# Nanobody substitutions at a nucleotidyltransferase interface

The target was a nucleotidyltransferase from Phaeodactylibacter xiamenensis.

Target sequence: MQLKQQHIDIIQRYFSQQPVKRAYLFGSYAKAEADANSDVDILVDLEYKEGIGLLFIEMQLALEDLLKKKVDLVSTKALSKHIAPLIEKDKRLIYEK

Starting nanobody, numbered sequentially like the target: QVQLQESGGGLVQPGGSLRLSCAASGRTISDYHMSWFRQAPGKEREFVAVASLYGGRAFYADSVQGRFTVSRDDAKNTVYLQMNSLKPEDTAVYYCAILKYSGGGFNVKYWGQGTQVTVSS

The two are predicted to dock like this:
């Protein structure tokens, strides 16, 4: 199954208030292979600023509360060189500043 | 209507351990992210740890990562904070809290009463 448009709208509104330049859906929802128990996997390209670590936790928890689904939030800077190409193949842009 | 009661605080030497408990009443915690904050003298309350609603996930402030473990027992309506390798800078009143996202940020919906942890030689 794909992520519903209402959830995409929620993500976009939330990220518009955050230091996020771009966000991508990846994983099972991006590939339309998700089920009801699947994580929502989101890759974010962040604006740098001090204290971003705590804000990152807040963003993850906020998205879980808003979507009522488990969310894995990953920064583009945290991707390993071995995993990044696999995500690049399947990622789908859902937010751009 | 909702009450959060912390217990388990006390005086401990550096390097010691304490386990805090937070019993909730008036509402089940199963629908909420459950968190711990602390306030040292002369400082603002700061985030310590959160036991996420989903999947047994936990997140920690950098200052406690690797030393503290948060957990929840939804059947007992209780949240725990295991504090190991305690340092004097961990001295604070520790608060249990229920978090709710609203209005562009996280807000604490309910605060506990607090329990004092003192780490001193």
């Amino acid at each position: 199954m794909q992520l519903k448009q209402q959830h995409i709208d929620i993500i976009q509104r939330y990220f518009s208030q955050q230091p996020v330049k771009r966000a991508y859906l990846f994983g099972s929802y991006a590939k339309a292979e998700a089920d009801a128990n699947s994580d929502v996997d989101i890759l974010v390209d962040l604006e740098y600023k001090e204290g971003i670590g705590l804000l990152f936790i807040e963003m993850q928890l906020a998205l879980e509360d808003l979507l009522k689904k488990k969310v894995d939030l990953v920064s583009t800077k945290a991707l390993s060189k071995h995993i990044a190409p696999l995500i690049e193949k399947d990622k789908r842009l859902i937010y751009e500043k | 209507q909702v009450q959060l009661q912390e217990s388990g605080g006390g005086l401990v030497q550096p390097g010691g351990s304490l386990r805090l408990s937070c019993a909730a009443s008036g509402r089940t915690i199963s629908d909420y992210h459950m968190s711990w904050f602390r306030q040292a003298p002369g400082k603002e309350r700061e985030f310590v740890a959160v036991a996420s609603l989903y999947g047994g996930r936990a997140f920690y402030a950098d200052s406690v990562q690797g030393r503290f473990t948060v957990s929840r027992d939804d059947a007992k309506n209780t949240v725990y904070l295991q504090m190991n390798s305690l340092k004097p800078e961990d001295t604070a009143v520790y608060y249990c809290a229920i978090l709710k996202y609203s209005g562009g940020g996280f807000n604490v919906k309910y605060w506990g009463q607090g329990t004092q942890v003192t780490v001193s030689s």

All structures and binding outcomes described here were computed, and none was measured.

## The CDR2 loop and neighboring CDR1

According to the prediction, the Y54D and F59L variant bound the target less well than the starting design, which served as the first reference. In the binder's CDR2, Y54 had packed against target E64, K68, K69 and K70 and hydrogen-bonded to the K68 backbone, while F59 had rested on target I57, Q60 and L61. The variant could not be placed reliably on the target. Removing both aromatic rings may have cost more packing than an aspartate near the lysines could repay.

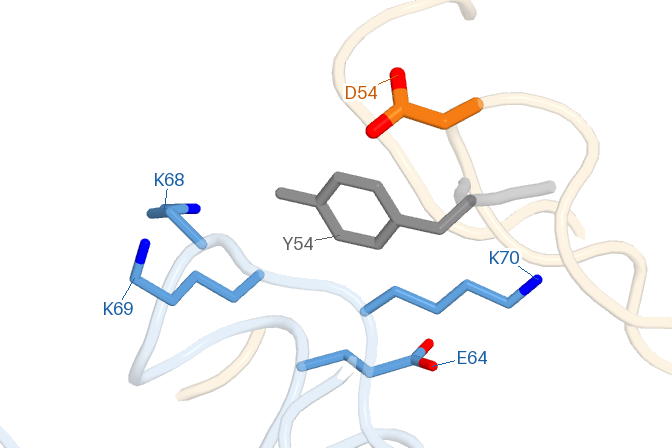
Y54D laid onto the earlier design's pose beside target E64, K68, K69 and K70, with the old side chain gray, the new one orange and target residues blue. Each close-up shows one of several predicted models, with close polar atoms joined by dashes; the text counts only contacts that most of the models share.

With Y54P and G55P, the binder was expected to bind more weakly than the reference. Binder G55 had only grazed target K70, next to the more extensive contacts of Y54. No dependable pose emerged. Consecutive prolines restrict the backbone, so they may have distorted the loop in addition to removing the tyrosine ring.

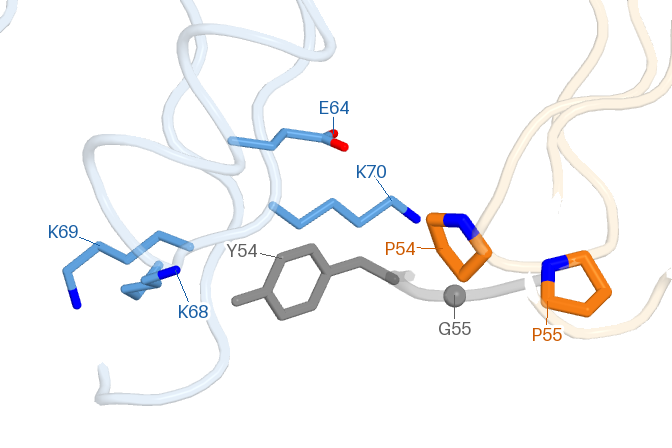
Y54P and G55P with target E64, K68, K69 and K70.

Swapping in G55Y and R57W gave a weaker predicted binder. Binder R57 had formed salt bridges with target E64 and D72, hydrogen-bonded to the V71 backbone and packed against the like-charged K70. The variant's placement was uncertain. Tryptophan cannot form those salt bridges, and a tyrosine in place of G55 could have crowded the loop, but the two effects were not separated.

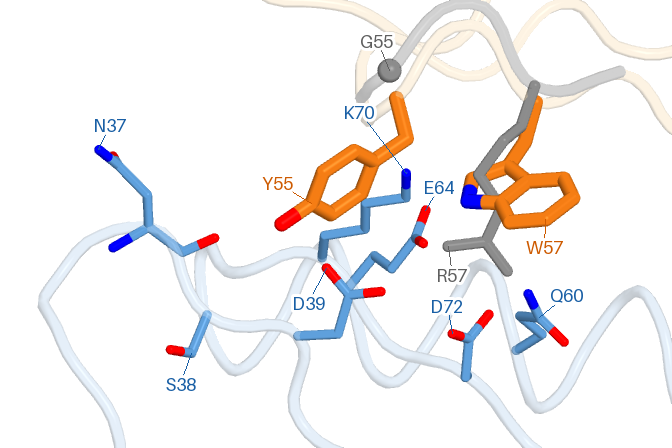
R57W and G55Y laid onto the earlier design's pose, near target D39, E64, K70 and D72.

The model suggested that H33R lowered affinity for the target. Binder H33, in CDR1, had packed on target L61 and hydrogen-bonded to its backbone. With arginine as the only change, the complex was no longer modelled with confidence. The compact histidine ring probably suited this close contact better than a long, flexible, charged side chain.

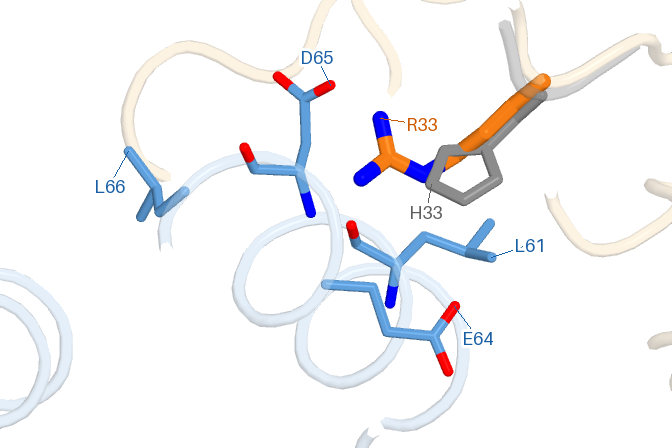
H33R laid onto the earlier design's pose, with target L61, E64, D65 and L66.

For L53R with Y54F, predicted binding was much tighter, and this variant became the reference. Binder L53 had made no consistent contact, whereas R53 formed a salt bridge with target D65. F54 retained the packing against target E64, K68, K69 and K70 without the tyrosine's hydrogen bond to the K68 backbone. Target E64 also lost its hydrogen bond with binder S52 and its salt bridge with binder R57. The new charge pair was a plausible source of the gain, although this variant alone could not divide the credit.

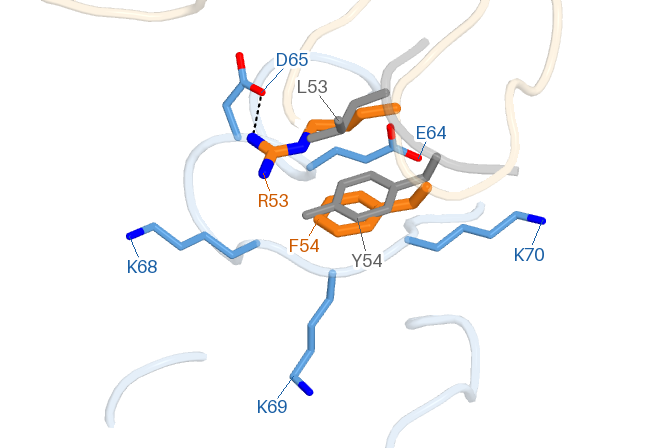
Y54F and L53R with target E64, D65, K68, K69 and K70.

## Polar and aromatic contacts around target L61 to D72

The H33K and R57Y variant was predicted to bind far less well than the new reference. In that reference, binder H33 packed on target L61 and E64 and hydrogen-bonded to D65 and the L61 backbone. Binder R57 paired with target D39 and D72 and still reached the V71 backbone. The variant had no trustworthy pose, consistent with replacing a well-fitted histidine while also removing a positive charge from between acidic residues.

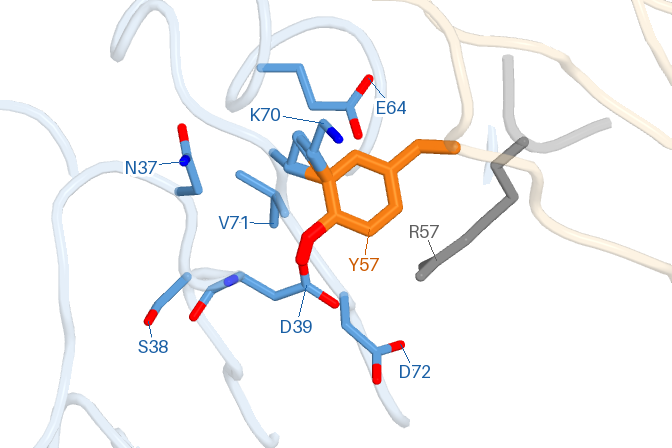
R57Y with target D39, E64, K70, V71 and D72.

When R57K and F59V were made, expected binding fell sharply, and no binding arrangement could be assigned with confidence. Lysine preserved the charge of binder R57 but lacked the broad guanidinium group that had engaged target D39, D72 and the V71 backbone. Valine offered much less surface than binder F59 had laid against target I57, Q60 and L61. Either loss could have been responsible.

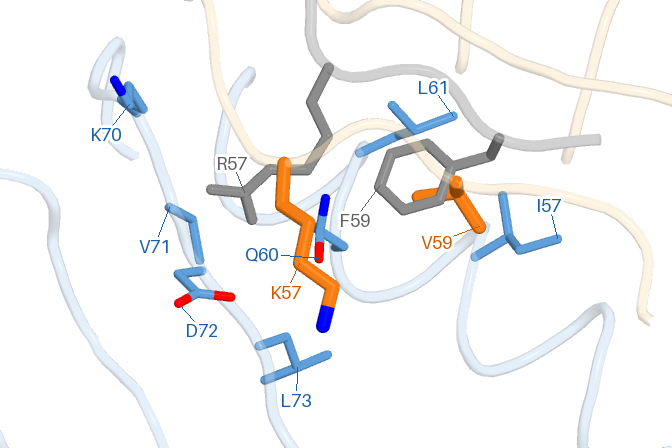
R57K and F59V with target I57, Q60, L61, V71 and D72.

Introducing F54Y and K100E produced a weaker binder in the prediction. The restored binder Y54 packed on target E64, K68 and K70 but no longer on K69. In CDR3, K100 had lightly touched target D65, and E100 made no lasting contact. Binder F47 gained packing on target I57 and S52 regained its hydrogen bond to E64, but binder Y101 lost a backbone hydrogen bond to D65. A negative charge near D65 may have been unfavorable, so the decline could not be assigned to the tyrosine alone.

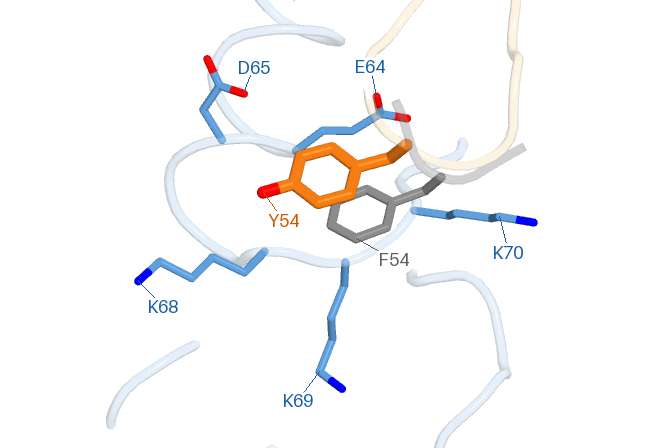
F54Y with target E64, D65, K68, K69 and K70.

Modelling indicated that R53P and F54W left affinity far below that of the reference. The variant did not settle into a credible pose. Proline removed the side chain that had paired with target D65 and constrained the binder's loop. Tryptophan kept position 54 aromatic, but may have been too large for the surface formed by target E64 and K68 to K70.

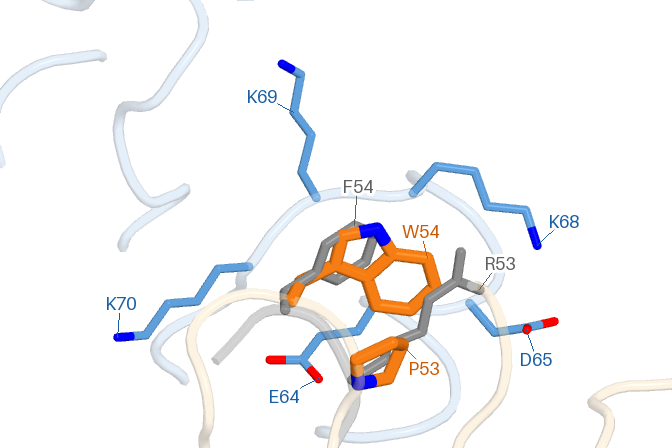
F54W and R53P with target E64, D65, K68, K69 and K70.

In the case of S52G with F106Y, computed binding was much looser. Binder S52 had only brushed target L61 and E64, while F106, in CDR3, had packed on target E58, L61 and A62. The new contacts could not be established because the pose was unreliable. Glycine may have loosened CDR2, and the added hydroxyl may have suited the helix surface poorly.

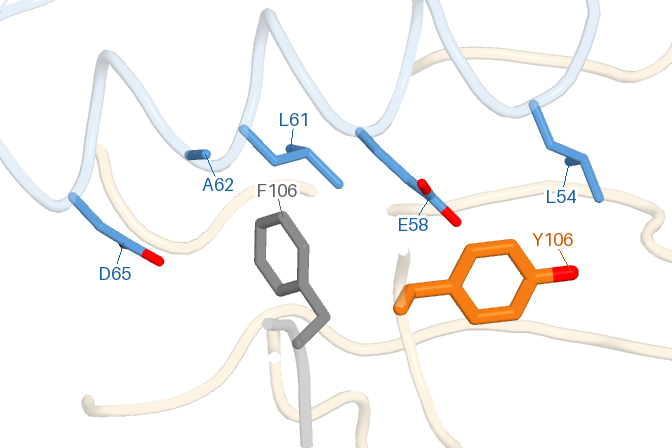
F106Y with target L54, E58, L61, A62 and D65.

According to the prediction, the R57N and K100Y variant bound less well than the reference. Binder N57 kept the hydrogen bond to the target V71 backbone, added one to E64 and packed on K70, but gave up the salt bridges with D39 and D72. Binder Y100 found no stable partner in place of the lysine's slight contact with target D65. Elsewhere, binder S52 hydrogen-bonded to target E64, the G55 backbone bonded to K70, and F106 packed on D65. However, the bonds from binder H33 to the target L61 backbone and from the binder Y101 backbone to target D65 disappeared. The new contacts apparently did not offset the lost charge pairs and hydrogen bonds.

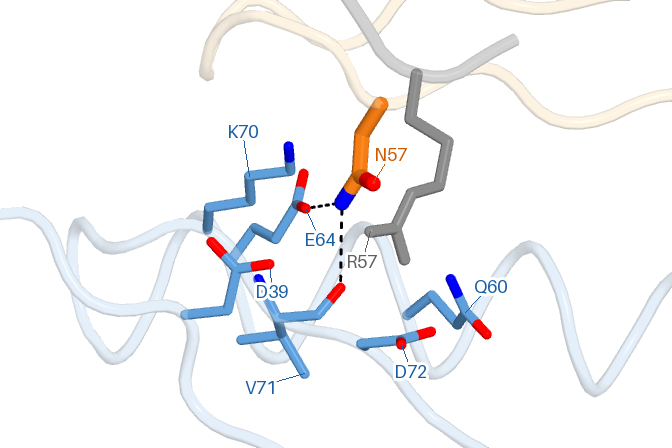
R57N with target D39, E64, K70, V71 and D72.

With F54V and R57Y, the binder was expected to bind far more weakly, and its position on the target was unresolved. Valine was probably too short to cover target E64 and K68 to K70 as binder F54 had. Tyrosine could not reproduce the charge pairing of binder R57 with target D39 and D72.

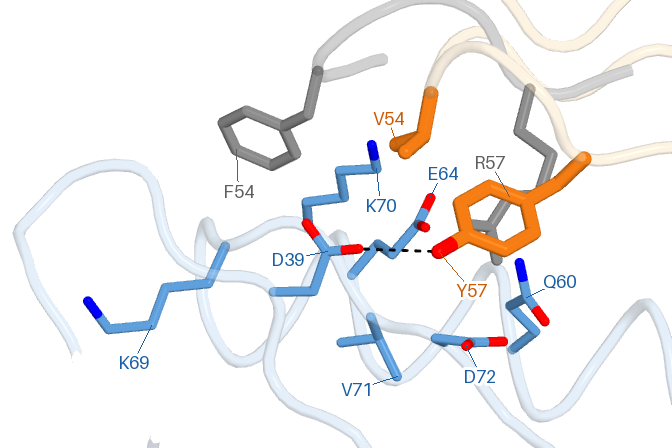
R57Y and F54V with target D39, E64, K69, K70 and D72.

Swapping in F54N and R57H yielded a much weaker predicted binder, again without a reliable pose. Asparagine put a small polar group where the binder's phenyl ring had met the hydrocarbon portions of the target lysines. Histidine, shorter than arginine and usually neutral, was unlikely to maintain the salt bridges with target D39 and D72. Their separate contributions remained unknown.

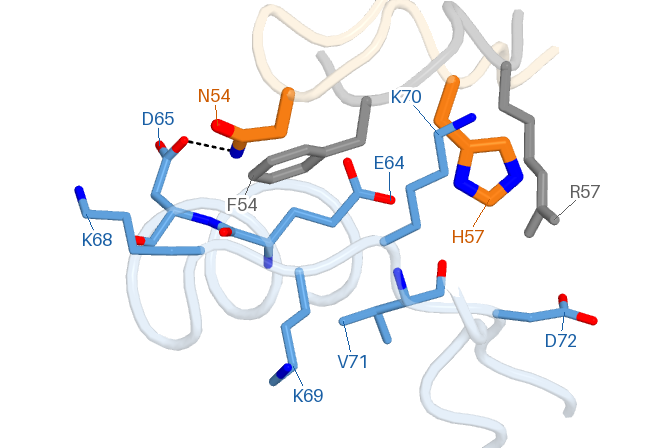
R57H and F54N with target E64, K68, K69, K70 and D72.

## CDR3 and CDR2 along the target helix

The model suggested that L99I and F106L raised affinity, and both substitutions were carried into the reference. In the binder's CDR3, L99 had lacked a steady contact, and I99 made only a glancing one with target L61. Binder L106 kept the packing on target E58 and L61 but lost that on A62, while binder S52 regained its hydrogen bond to E64. The smaller side chain at 106 may have let the binder seat more comfortably, but the contacts did not clearly explain the gain.

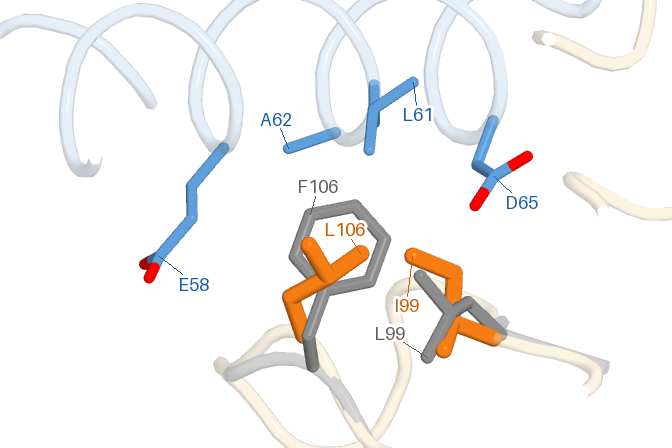
F106L and L99I with target E58, L61, A62 and D65.

For F54K alone, predicted binding was looser than that of the updated reference. The binder's phenylalanine had packed on target E64, K68, K69 and K70, whereas the lysine scarcely reached K70. A new hydrogen bond from binder R53 to the target E64 backbone did not compensate. This single substitution pointed to the value of ring packing here, and the new positive charge may also have been repelled by the target lysines.

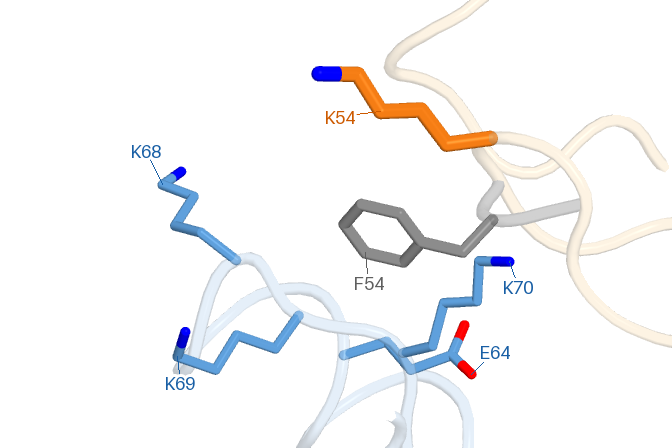
F54K with target E64, K68, K69 and K70.

The R53F variant was predicted to bind far less well than the reference. The binder's salt bridge with target D65 was replaced by only marginal contacts between F53 and target E64, D65 and K68. Binder K100 also came close to the like-charged target K68. Because position 53 was changed alone, the result supported the inference that its charge pair had contributed to the earlier gain from L53R and Y54F.

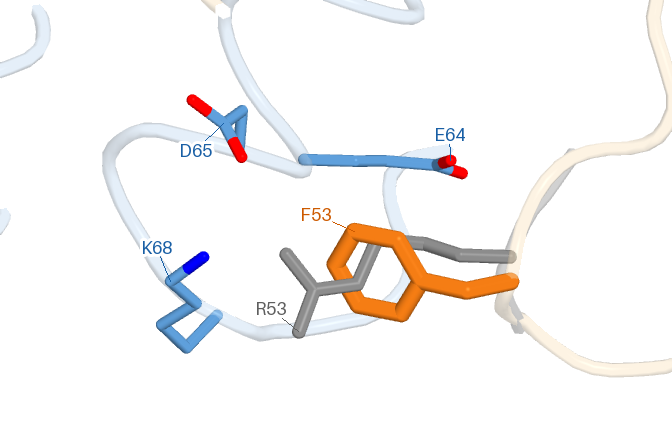
R53F with target E64, D65 and K68.

When F59W and L106Y were made, expected binding dropped steeply. Binder W59 packed on the same target residues as F59, namely I57, Q60 and L61. Binder Y106 kept the leucine's packing on target E58 and L61, extended it to A62, and hydrogen-bonded to D65 and the backbones of L61 and A62. At the same time, binder H33 lost its bond to the L61 backbone, and binder Y101 lost both its packing on D65 and its backbone bond to that residue. The tyrosine may have competed with established partners of the helix, although an effect of the bulkier tryptophan could not be excluded.

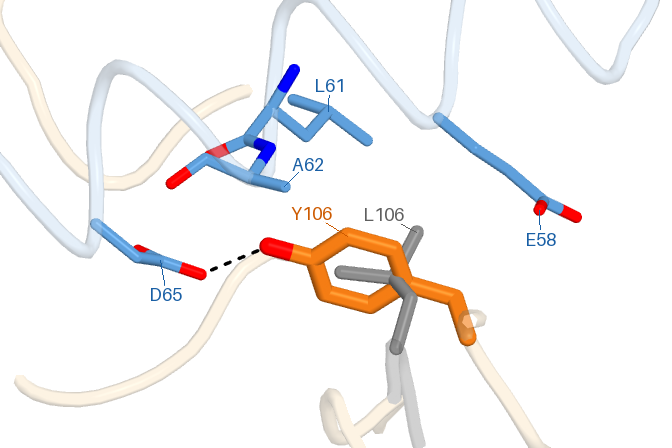
L106Y with target E58, L61, A62 and D65.

Introducing S52R gave a stronger predicted binder, which became the reference. Binder S52 had offered only a hydrogen bond to target E64. R52 packed on target Q60 and L61, formed salt bridges with E64 and D72, and hydrogen-bonded to the V71 backbone, despite lying near the like-charged K70. Binder R57 relinquished its own bonds to D72 and the V71 backbone. Arginine at 52 thus appeared to take over that role while adding packing and a charge pair along the helix.

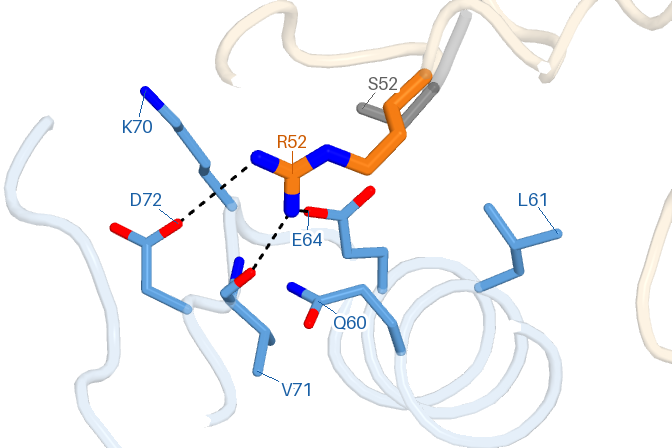
S52R with target Q60, L61, E64, K70, V71 and D72.

## The interface as a whole

The best design overall carried S52R, L53R, Y54F, L99I and F106L. It was predicted to bind far better than the starting nanobody, and its interface was modelled with moderate confidence.

Final sequence: QVQLQESGGGLVQPGGSLRLSCAASGRTISDYHMSWFRQAPGKEREFVAVARRFGGRAFYADSVQGRFTVSRDDAKNTVYLQMNSLKPEDTAVYYCAIIKYSGGGLNVKYWGQGTQVTVSS

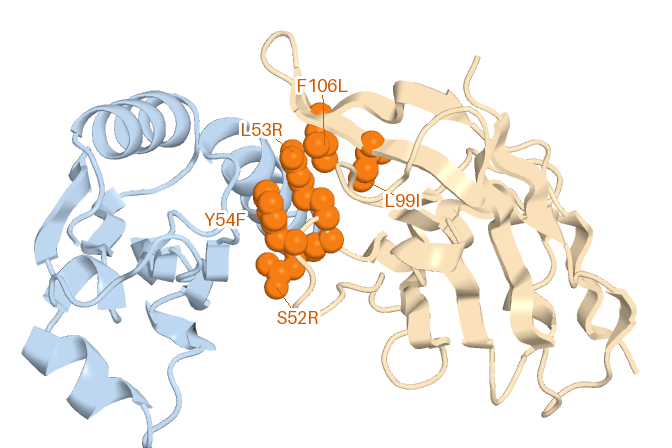
The whole final complex, with the target pale blue, the binder pale orange and side chains that differ from the start shown as orange spheres.

The predictions favored a binder that covered the target helix around L61 and paired with nearby acidic residues. Arginine was preferred at binder position 52, facing target E64 and D72, and at 53, facing D65, and each preference was supported by a single substitution. Phenylalanine at 54 suited the surface of target E64 and K68 to K70, and histidine at 33 supplied compact packing on L61 with hydrogen bonds to its backbone and to D65. Binder F59 covered target I57 and Q60, and L106 covered E58 and L61. Binder F47, V50 and Y101, which were never varied, completed the packing on target L54, on L61, and on Y14, A62, D65 and L66, respectively.

The predictions disfavored arginine at binder position 33, phenylalanine at 53 and lysine at 54. Evidence from paired substitutions also argued, less directly, against prolines in CDR2, long basic or small polar replacements for the rings at 33 and 54 respectively, changes to F59, and tyrosine at 106. Every variant replacing R57 was predicted to bind more weakly, but all were paired changes made before R52 assumed its main contacts. Added contacts were best avoided when they came at the expense of those that binder H33 and Y101 made with target L61 and D65.